Researcher: A loop tryptophan lies beside a hydrophobic helix on our target, a STAS/SEC14 domain-containing protein from Verrucomicrobiaceae. The binder is an antibody Fv, numbered sequentially along each chain.

The target is: MSATLLDAADGIVTITINGRLSPEDLAAAHASAGAYLREWAGGSLLIHGEHFQGWTREGDWADLAFQTANDDLIRKMAIVGDTRWQDLVVIFTAKRMRPFPIEYFPIGQTDEALAWLKS

The starting design is: VH: EVQLVQSGAEVKKPGDSLKISCKGSGYTSLFDLVGWVRQKPGKGLEWMGIISIGFGIKRYSPSSLGQVSISVDKSISTAYLQWSSLKASDTAMYYCARIGLDESSERRKPAFVYWGQGTLVTVSS VL: QSVLTQPPSVSAAPGQKVTISCSGSNSNFRSARFSWYQQLPETAPKLLIYENSNRPSGIPDRFSGSKSGTSATLGITGLQTGDEADYYCGTFDVSELTAVFGTGTKVTVL

Co-folded model of the target and the binder:
């Protein structure tokens, strides 16, 4: 699985991204996170992208509805990953258009990302 | 080679609708973007908006927001610029151009790399 | 509003050097990545420089770019009659998906 829910605790849902991300796996992980966000009436997301290797070329990437389905329940999103991907991830997440802040942290800065999520 | 082929010149009246096209070839990345740039007679280049071919994510310049619509049909690699009601001030040359945001950082050129030949739109009463 | 201002025109004799300035209107241009475009008469623009100083394949090294603060400069050495064109600087902000073009400079070869 290119995207999996790793943990859901303390108001933070943690998703790990491994290898080439598929839209199906991301949609499933996002739906799983949504269940916790609804149960909590809100929460934050931590995305571990340290092993992310890009996007699959196949699949329906033009349908962004699954990305925004839970936007009213998300307080903050932190993404940890290789800085080579940062610009493309900012475009992909549509950071500019979201009602909550999204911040990108380089590999090795998970503690900074967690501190930011709790601030 | 990457090529952008635009639809032909248009002569229109104020109030007409119009949809012009920009057909591309040679997609290499989900992050290839198509931008629209206008050039009014005797004037410089003005950015109008950008759309991601792969993801459909788009942005408009402040002057274009609410004035035009940008869209894409991924199945035929074609971007569109569309007016619901043209004004005489829309008379201009319209270029499409591609921004190559490749997954490989070495191949990224975050600039307008490839340009279409232009579509002249003339709006006169 | 973010604006890139260029001189309206510059001119020089064949073989000489010209420089074209591109001045950003605000501090947001400090982190900007500048590009330069050549527009020959009645043609589409063509990329000359991206990422402040990089030449795409096929652009001769007599075209050069540099950045200082919120401003950029295009240099053309060994000026040729075929260089007579309009030149635009530009920026593209990847994170915001926004672009700005400069006001344009006409280069005349005397």
């Amino acid at each position: 699985m290119s995207a999996t829910l790793l943990d859901a605790a303390d108001g933070i849902v943690t998703i790990t991204i491994n290898g080439r991300l598929s839209p199906e796996d991301l949609a499933a992980a996002h739906a799983s996170a949504g269940a916790y966000l609804r149960e909590w009436a809100g929460g934050s997301l931590l995305i571990h992208g340290e092993h992310f290797q890009g996007w699959t070329r196949e699949g329906d990437w033009a349908d962004l509805a699954f990305q925004t389905a839970n936007d009213d329940l998300i307080r903050k999103m932190a993404i940890v990953g290789d800085t080579r991907w940062q610009d493309l991830v900012v475009i992909f997440t549509a950071k500019r258009m979201r009602p909550f802040p999204i911040e990108y942290f380089p590999i090795g800065q998970t503690d900074e990302a967690l501190a930011w999520l709790k601030s | 080679e990457v090529q952008l082929v635009q639809s032909g010149a248009e002569v229109k009246k104020p109030g007409d609708s119009l949809k012009i096209s920009c057909k591309g070839s040679g997609y290499t990345s989900l992050f290839d973007l198509v931008g629209w740039v206008r050039q009014k007679p005797g004037k410089g280049l003005e950015w109008m908006g950008i759309i991601s071919i792969g993801f459909g994510i788009k942005r408009y310049s402040p002057s274009s927001l609410g004035q035009v619509s940008i869209s894409v049909d991924k199945s035929i690699s074609t971007a569109y610029l569309q007016w619901s009601s043209l004004k005489a001030s829309d008379t201009a040359m319209y270029y499409c151009a591609r921004i190559g945001l490749d997954e490989s950082s070495e191949r990224r050129k975050p600039a307008f790399v490839y340009w279409g030949q232009g579509t002249l739109v003339t709006v006169s009463s | 509003q973010s604006v890139l201002t260029q001189p309206p025109s510059v001119s020089a004799a064949p073989g000489q050097k010209v420089t074209i300035s591109c001045s950003g209107s605000n501090s947001n241009f400090r982190s900007a990545r500048f590009s330069w475009y050549q527009q020959l008469p009645e043609t589409a623009p063509k990329l000359l420089i991206y990422e402040n100083s990089n030449r795409p394949s096929g652009i001769p090294d007599r075209f050069s770019g540099s950045k200082s603060g919120t401003s950029a400069t295009l240099g053309i050495t060994g000026l040729q009659t075929g260089d007579e064109a309009d030149y635009y600087c530009g920026t593209f902000d990847v994170s915001e998906l926004t672009a700005v073009f400069g006001t344009g400079t006409k280069v005349t070869v005397l």

How do they meet?

Modeller: All structures and binding effects here are computed, not measured. That tryptophan, target W55, lies against heavy L30, F31 and F55. On the helix, target I91 meets heavy F31, light V94 and light L97. Salt bridges join heavy E103 to target R20, light R33 to target D87, and light E96 to target R96. Each variant is compared with the incumbent, the best design so far.

Researcher: What does heavy D102E with heavy R108S do?

Modeller: Predicted affinity is about the same, so the starting design stays. In CDR-H3, R108 hydrogen-bonds to the backbone of target R84 and rests on target L88, while the short serine holds neither. Heavy E103 also loses contacts with target W55 and W85. Either acid at heavy 102 only grazes target L88. The contacts don't explain why these losses are tolerated.

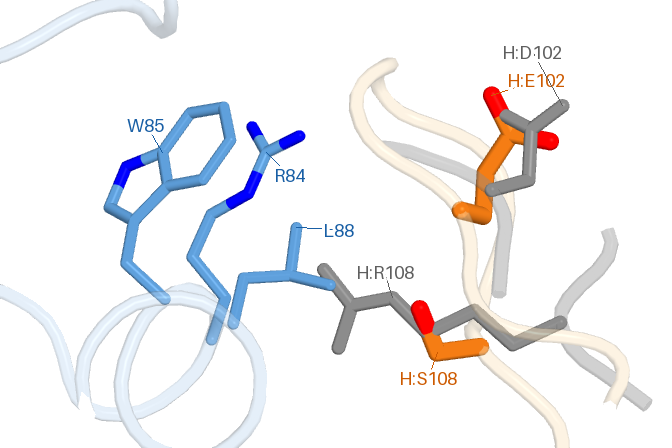
Heavy R108S and D102E near target R84, W85 and L88, with old side chains gray, new ones orange and target residues blue. These views use one predicted model apiece and draw its polar contacts as dashes; the text follows the consensus of the predictions, so the two can differ.

Researcher: And heavy K58I with light R33K?

Modeller: The pair is predicted to be neutral and is not kept. Heavy 58 gives up only a faint touch on target M97. In CDR-L1, lysine retains the charge of R33 but not its salt bridge to target D87, which suggests that bridge is dispensable.

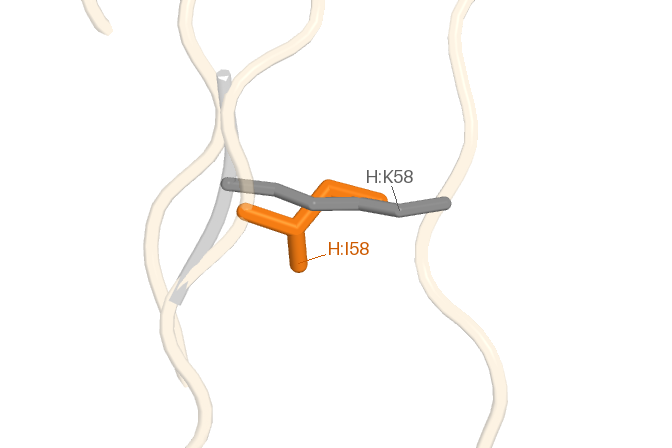
Heavy K58I, with no target residue near enough to draw.

Researcher: What about heavy F31W with heavy F55V?

Modeller: Predicted binding hardly moves, and the incumbent stands. Tryptophan in CDR-H1 keeps target W55, L88 and I91 and adds F92. Valine in CDR-H2 loses the ring's packing against target W55, W61 and F92. Growth at one position may offset shrinkage at the other.

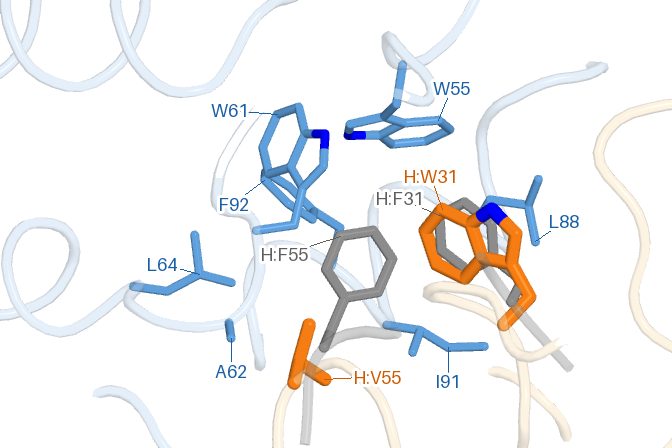
Heavy F31W and F55V among target W55, W61, L88, I91 and F92.

Researcher: How does heavy G54I with light L97W fare?

Modeller: It is predicted to bind about as well, so neither mutation is adopted. Heavy 54 still just brushes target W61 and A62. In CDR-L3, tryptophan covers target I91 as leucine does, so there appears to be room for a ring.

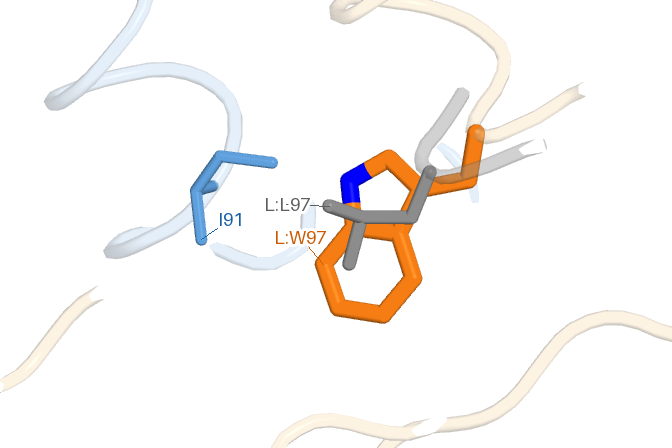
Light L97W beside target I91.

Researcher: And heavy E103I with light S95I?

Modeller: This variant is predicted to bind more weakly and is dropped. Heavy E103 pairs with target R20, hydrogen-bonds to the backbone of target W55 and lies against W85, whereas light S95 scarcely reaches target V90. Isoleucine cannot supply those polar bonds, a plausible cause, but the variant's placement is too uncertain to read new contacts.

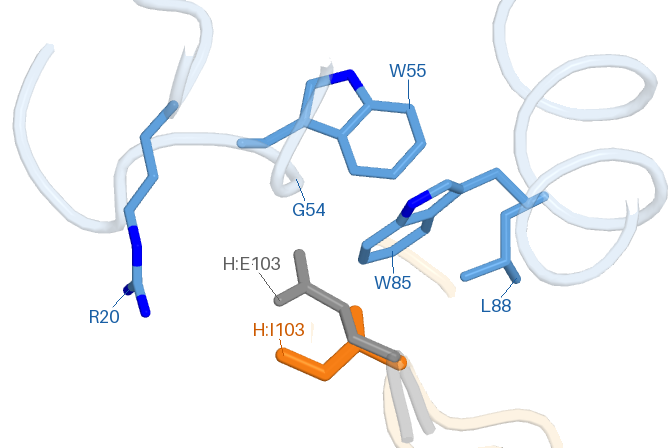
Heavy E103I with target R20, W55 and W85.

Researcher: What happens with heavy G54N and heavy S104E?

Modeller: Predicted affinity is higher, and this becomes the incumbent. Serine at heavy 104 only skims target R84, while the longer, negatively charged glutamate forms a salt bridge with it. Asparagine at heavy 54 stays as marginal to target W61 and A62 as glycine. The bridge is the likelier explanation, though the mutations arrive together.

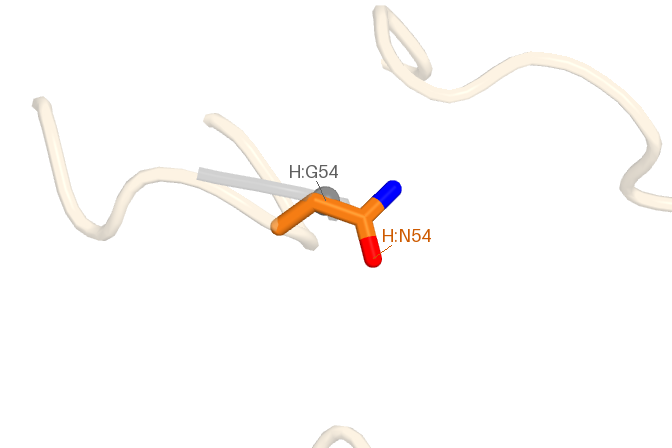
Heavy G54N, with no target residue close enough to show.

Researcher: Light R33F with light L97Y?

Modeller: The predicted effect is negative, so both are left behind. Tyrosine keeps target I91, hydrogen-bonds to its backbone and reaches target M97. Phenylalanine loses the bridge to target D87, and heavy R108 comes off target L88. Since the light R33K variant loses that bridge at no evident cost, its loss alone seems an insufficient reason.

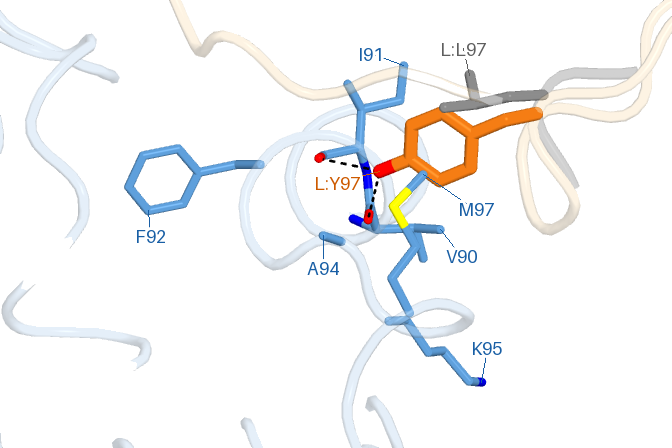
Light L97Y near target I91, A94 and M97.

Researcher: How about heavy E104D with light V94I?

Modeller: Predicted affinity is essentially unchanged, as is the incumbent. Aspartate, one carbon shorter, no longer reaches target R84. Isoleucine at light 94 keeps target D87 but loses I91. That cautions against treating the bridge from heavy E104 as essential.

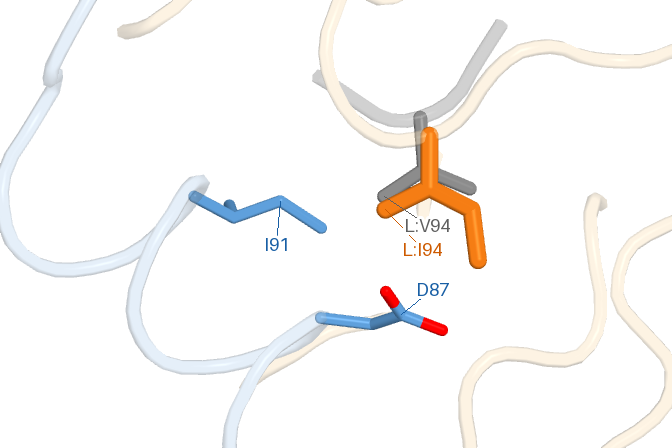
Light V94I with target D87 and I91.

Researcher: And heavy F31V with heavy I57M?

Modeller: Together they are predicted to be neutral and are not retained. Valine still meets target W55, L88, I91 and F92. Methionine extends the reach of heavy 57 from target A94 to I91 and M97 as well. Meanwhile heavy F55 leaves target W61 and heavy E104 loses its bridge, so gains and losses may cancel.

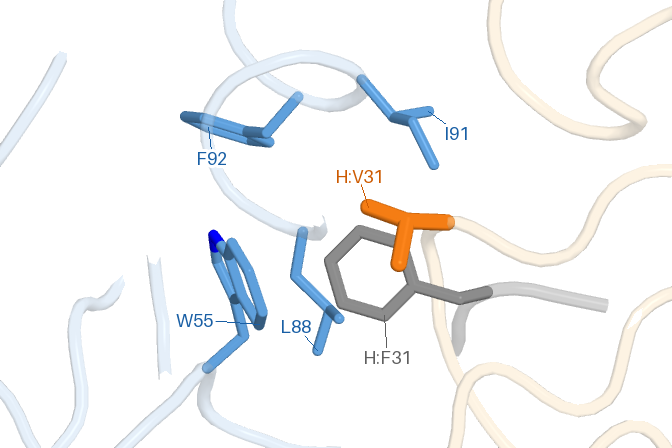
Heavy F31V among target W55, L88, I91 and F92.

Researcher: What comes of heavy F55I with heavy R108W?

Modeller: The variant is predicted to bind much like the incumbent, which stays. Heavy 55 trades target W61 and F92 for I91. Tryptophan gives up arginine's bond to the target R84 backbone and spreads over target D87, L88 and I91. The binder shifts and light L97 loses target I91, so the packing seems rearranged more than improved.

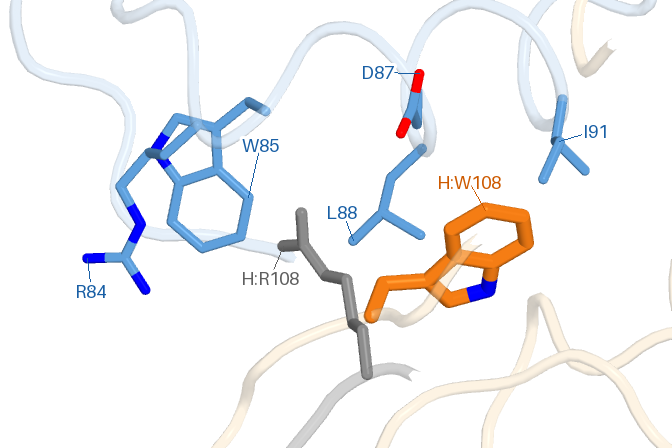
Heavy R108W with target R84, D87, L88 and I91.

Researcher: And heavy F55I paired with heavy L30F?

Modeller: There is no appreciable predicted effect, and nothing is carried forward. Heavy 30 keeps target W61 but loses W55, and isoleucine at heavy 55 again settles on target I91. This hydrophobic patch appears to accept several arrangements.

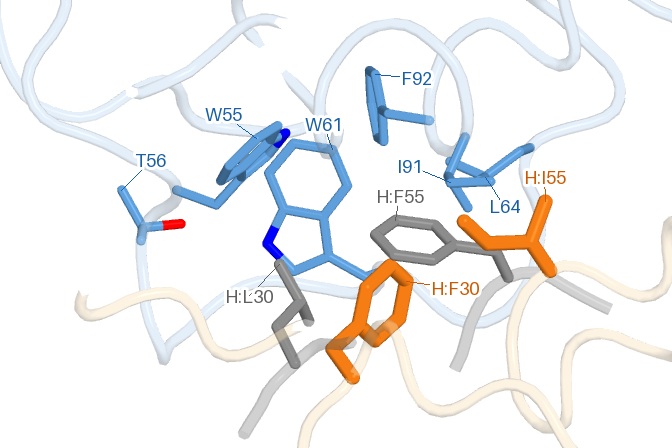
Heavy L30F and F55I near target W55, W61, I91 and F92.

Researcher: What about light S95N with light L97F?

Modeller: This pair is predicted to bind more tightly and joins the incumbent. Asparagine remains peripheral, brushing target K95 as well as V90 and R96. Phenylalanine takes leucine's place against target I91, and heavy E104 loses its bridge. The ring may fit better, but the tryptophan and tyrosine variants bring no gain, and the contacts don't settle which mutation helps.

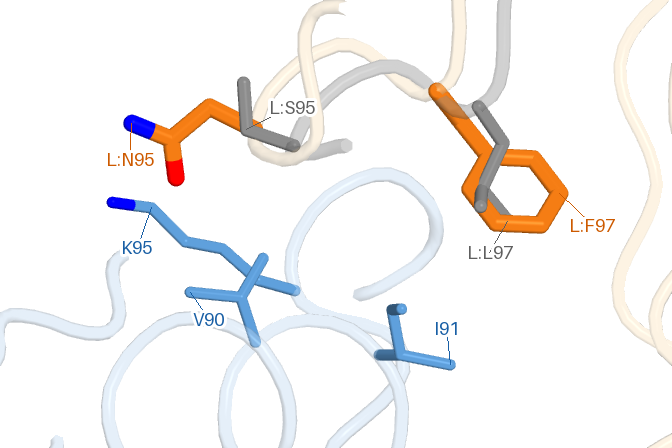
Light S95N and L97F beside target V90, I91 and K95.

Researcher: Heavy F31M with heavy S105D?

Modeller: Predicted affinity is far lower, so the incumbent holds. Methionine meets the same four target residues as phenylalanine, and aspartate, like serine, only grazes target R84. Heavy R108 slips off target L88, which hardly explains so large a fall. Because variants with valine or tryptophan at heavy 31 are tolerated, a disturbance of CDR-H3 by S105D is one possibility.

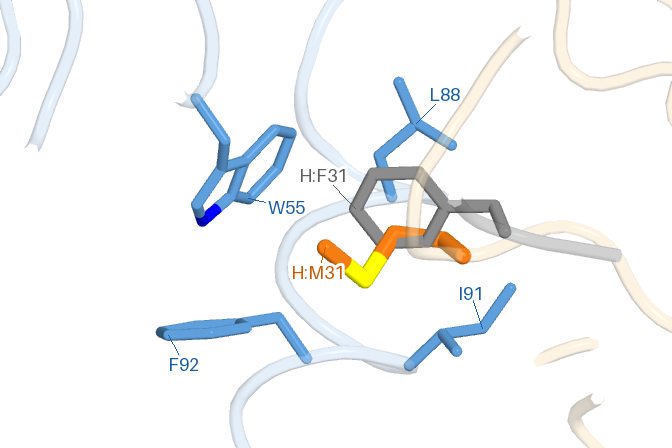
Heavy F31M with target W55, L88, I91 and F92.

Researcher: How does heavy S105N with heavy R108E do?

Modeller: It is predicted to be deleterious and is set aside. Asparagine loses the slight touch on target R84. Glutamate gives up arginine's contacts with target R84 and L88 and puts a negative charge near target D87, where repulsion is plausible.

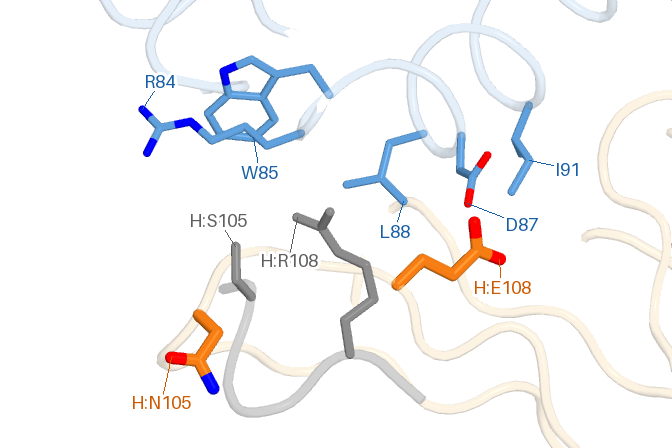
Heavy R108E and S105N near target R84, D87 and L88.

Researcher: And heavy S105N with heavy R108K?

Modeller: That is also predicted to bind worse and is discarded. Asparagine again has no stable contact, and lysine loses arginine's contacts and merely skims target D87. New bridges from heavy E103 to target R57 and heavy E106 to target R84 do not rescue it. Repulsion from target D87 cannot explain both results. With serine and tryptophan tolerated at heavy 108, suspicion falls on the shared S105N, though it is never tested alone.

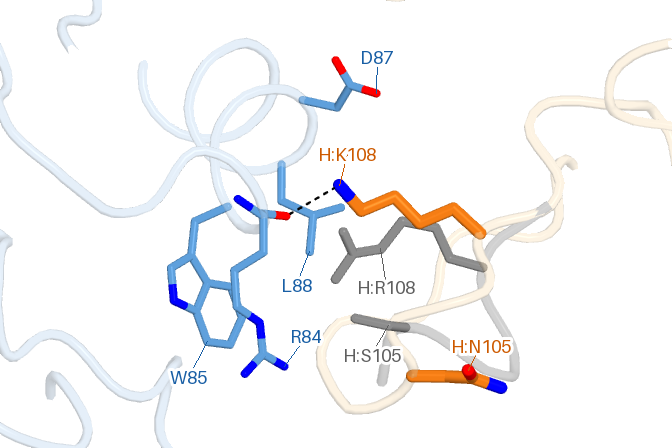
Heavy R108K and S105N near target R84, D87 and L88.

Researcher: What does heavy F31Y with heavy P110Y give?

Modeller: Predicted affinity is far higher, and both mutations enter the incumbent. Proline in CDR-H3 has no lasting target contact, whereas tyrosine there lies against target D87 and hydrogen-bonds to it. A ring bearing a hydroxyl donor suits an acid at the edge of a hydrophobic patch. Tyrosine at heavy 31 keeps target W55, L88 and F92 but loses I91. Nearby, heavy L33 gains target F92 and heavy F55 regains target W55.

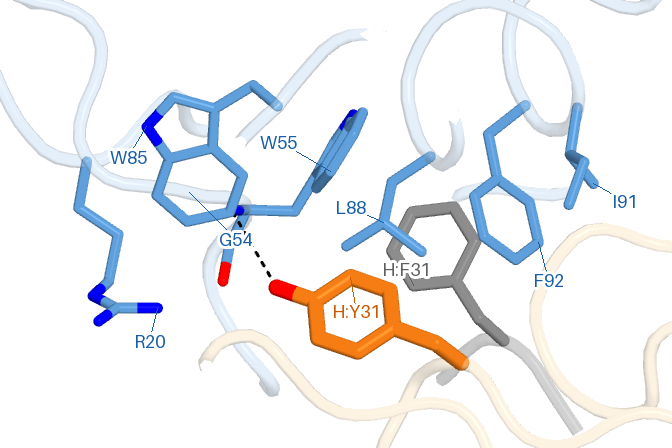
Heavy F31Y among target W55, L88, I91 and F92.

Researcher: And the reversions heavy Y31F and heavy N54G?

Modeller: They are predicted to be neutral, so the incumbent keeps heavy Y31 and N54. Phenylalanine recovers target I91, and heavy 54 remains marginal to target W61 and A62. Unless the reversions offset each other, this points to heavy P110Y and S104E as the main contributors in their respective pairs.

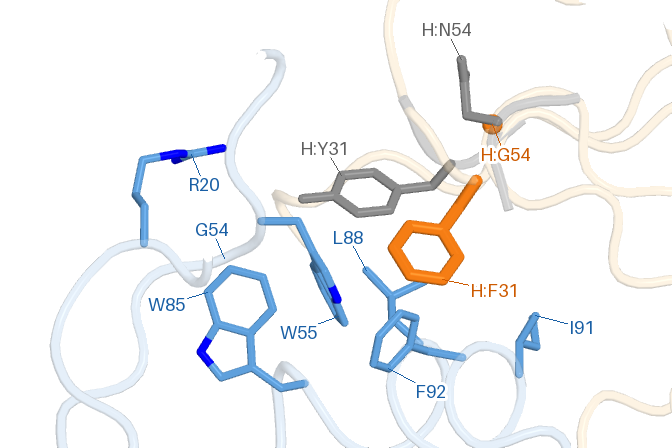
Heavy Y31F and N54G with target W55, L88, I91 and F92.

Researcher: Which design comes out best overall?

Modeller: The one carrying heavy F31Y, G54N, S104E and P110Y with light S95N and L97F. It is predicted to bind far more tightly than the start, and its interface is modelled with confidence.

Its sequence is: VH: EVQLVQSGAEVKKPGDSLKISCKGSGYTSLYDLVGWVRQKPGKGLEWMGIISINFGIKRYSPSSLGQVSISVDKSISTAYLQWSSLKASDTAMYYCARIGLDEESERRKYAFVYWGQGTLVTVSS VL: QSVLTQPPSVSAAPGQKVTISCSGSNSNFRSARFSWYQQLPETAPKLLIYENSNRPSGIPDRFSGSKSGTSATLGITGLQTGDEADYYCGTFDVNEFTAVFGTGTKVTVL

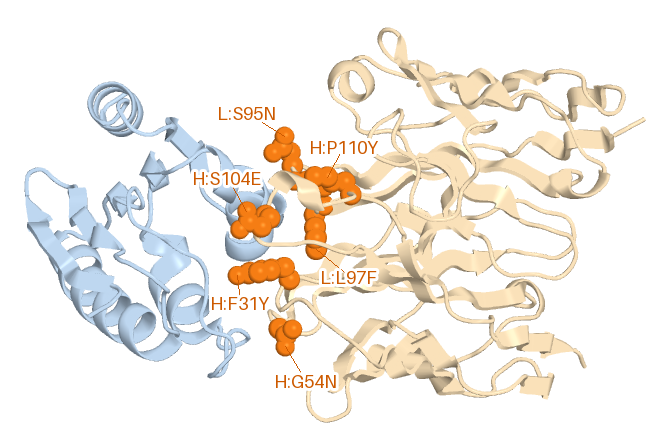
The whole final complex, with the target pale blue, the binder pale orange and side chains that differ from the start as orange spheres.

Researcher: So what does this target want from a binder?

Modeller: The predictions favor a hydrophobic centre with polar partners around it. Heavy L30, Y31 and F55 cover target W55, heavy Y31 and L101 meet target L88 and F92, and light F92, V94 and F97 gather on target I91. Several nonpolar shapes are tolerated in this centre, and extra bulk is no reliable gain.

At the rim, they favor tyrosine at heavy 110 against target D87, the likeliest source of the large improvement. They also favor glutamates at heavy 103 and 104, facing target R20 and R84, although the latter bridge comes and goes. Light E96 pairs with target R96 but is never varied.

The predictions argue against replacing heavy S105, making heavy 103 hydrophobic, putting an acid at heavy 108 beside target D87, or combining light R33F with L97Y. Each of those warnings rests on paired mutations, so blame on any single side chain remains an inference.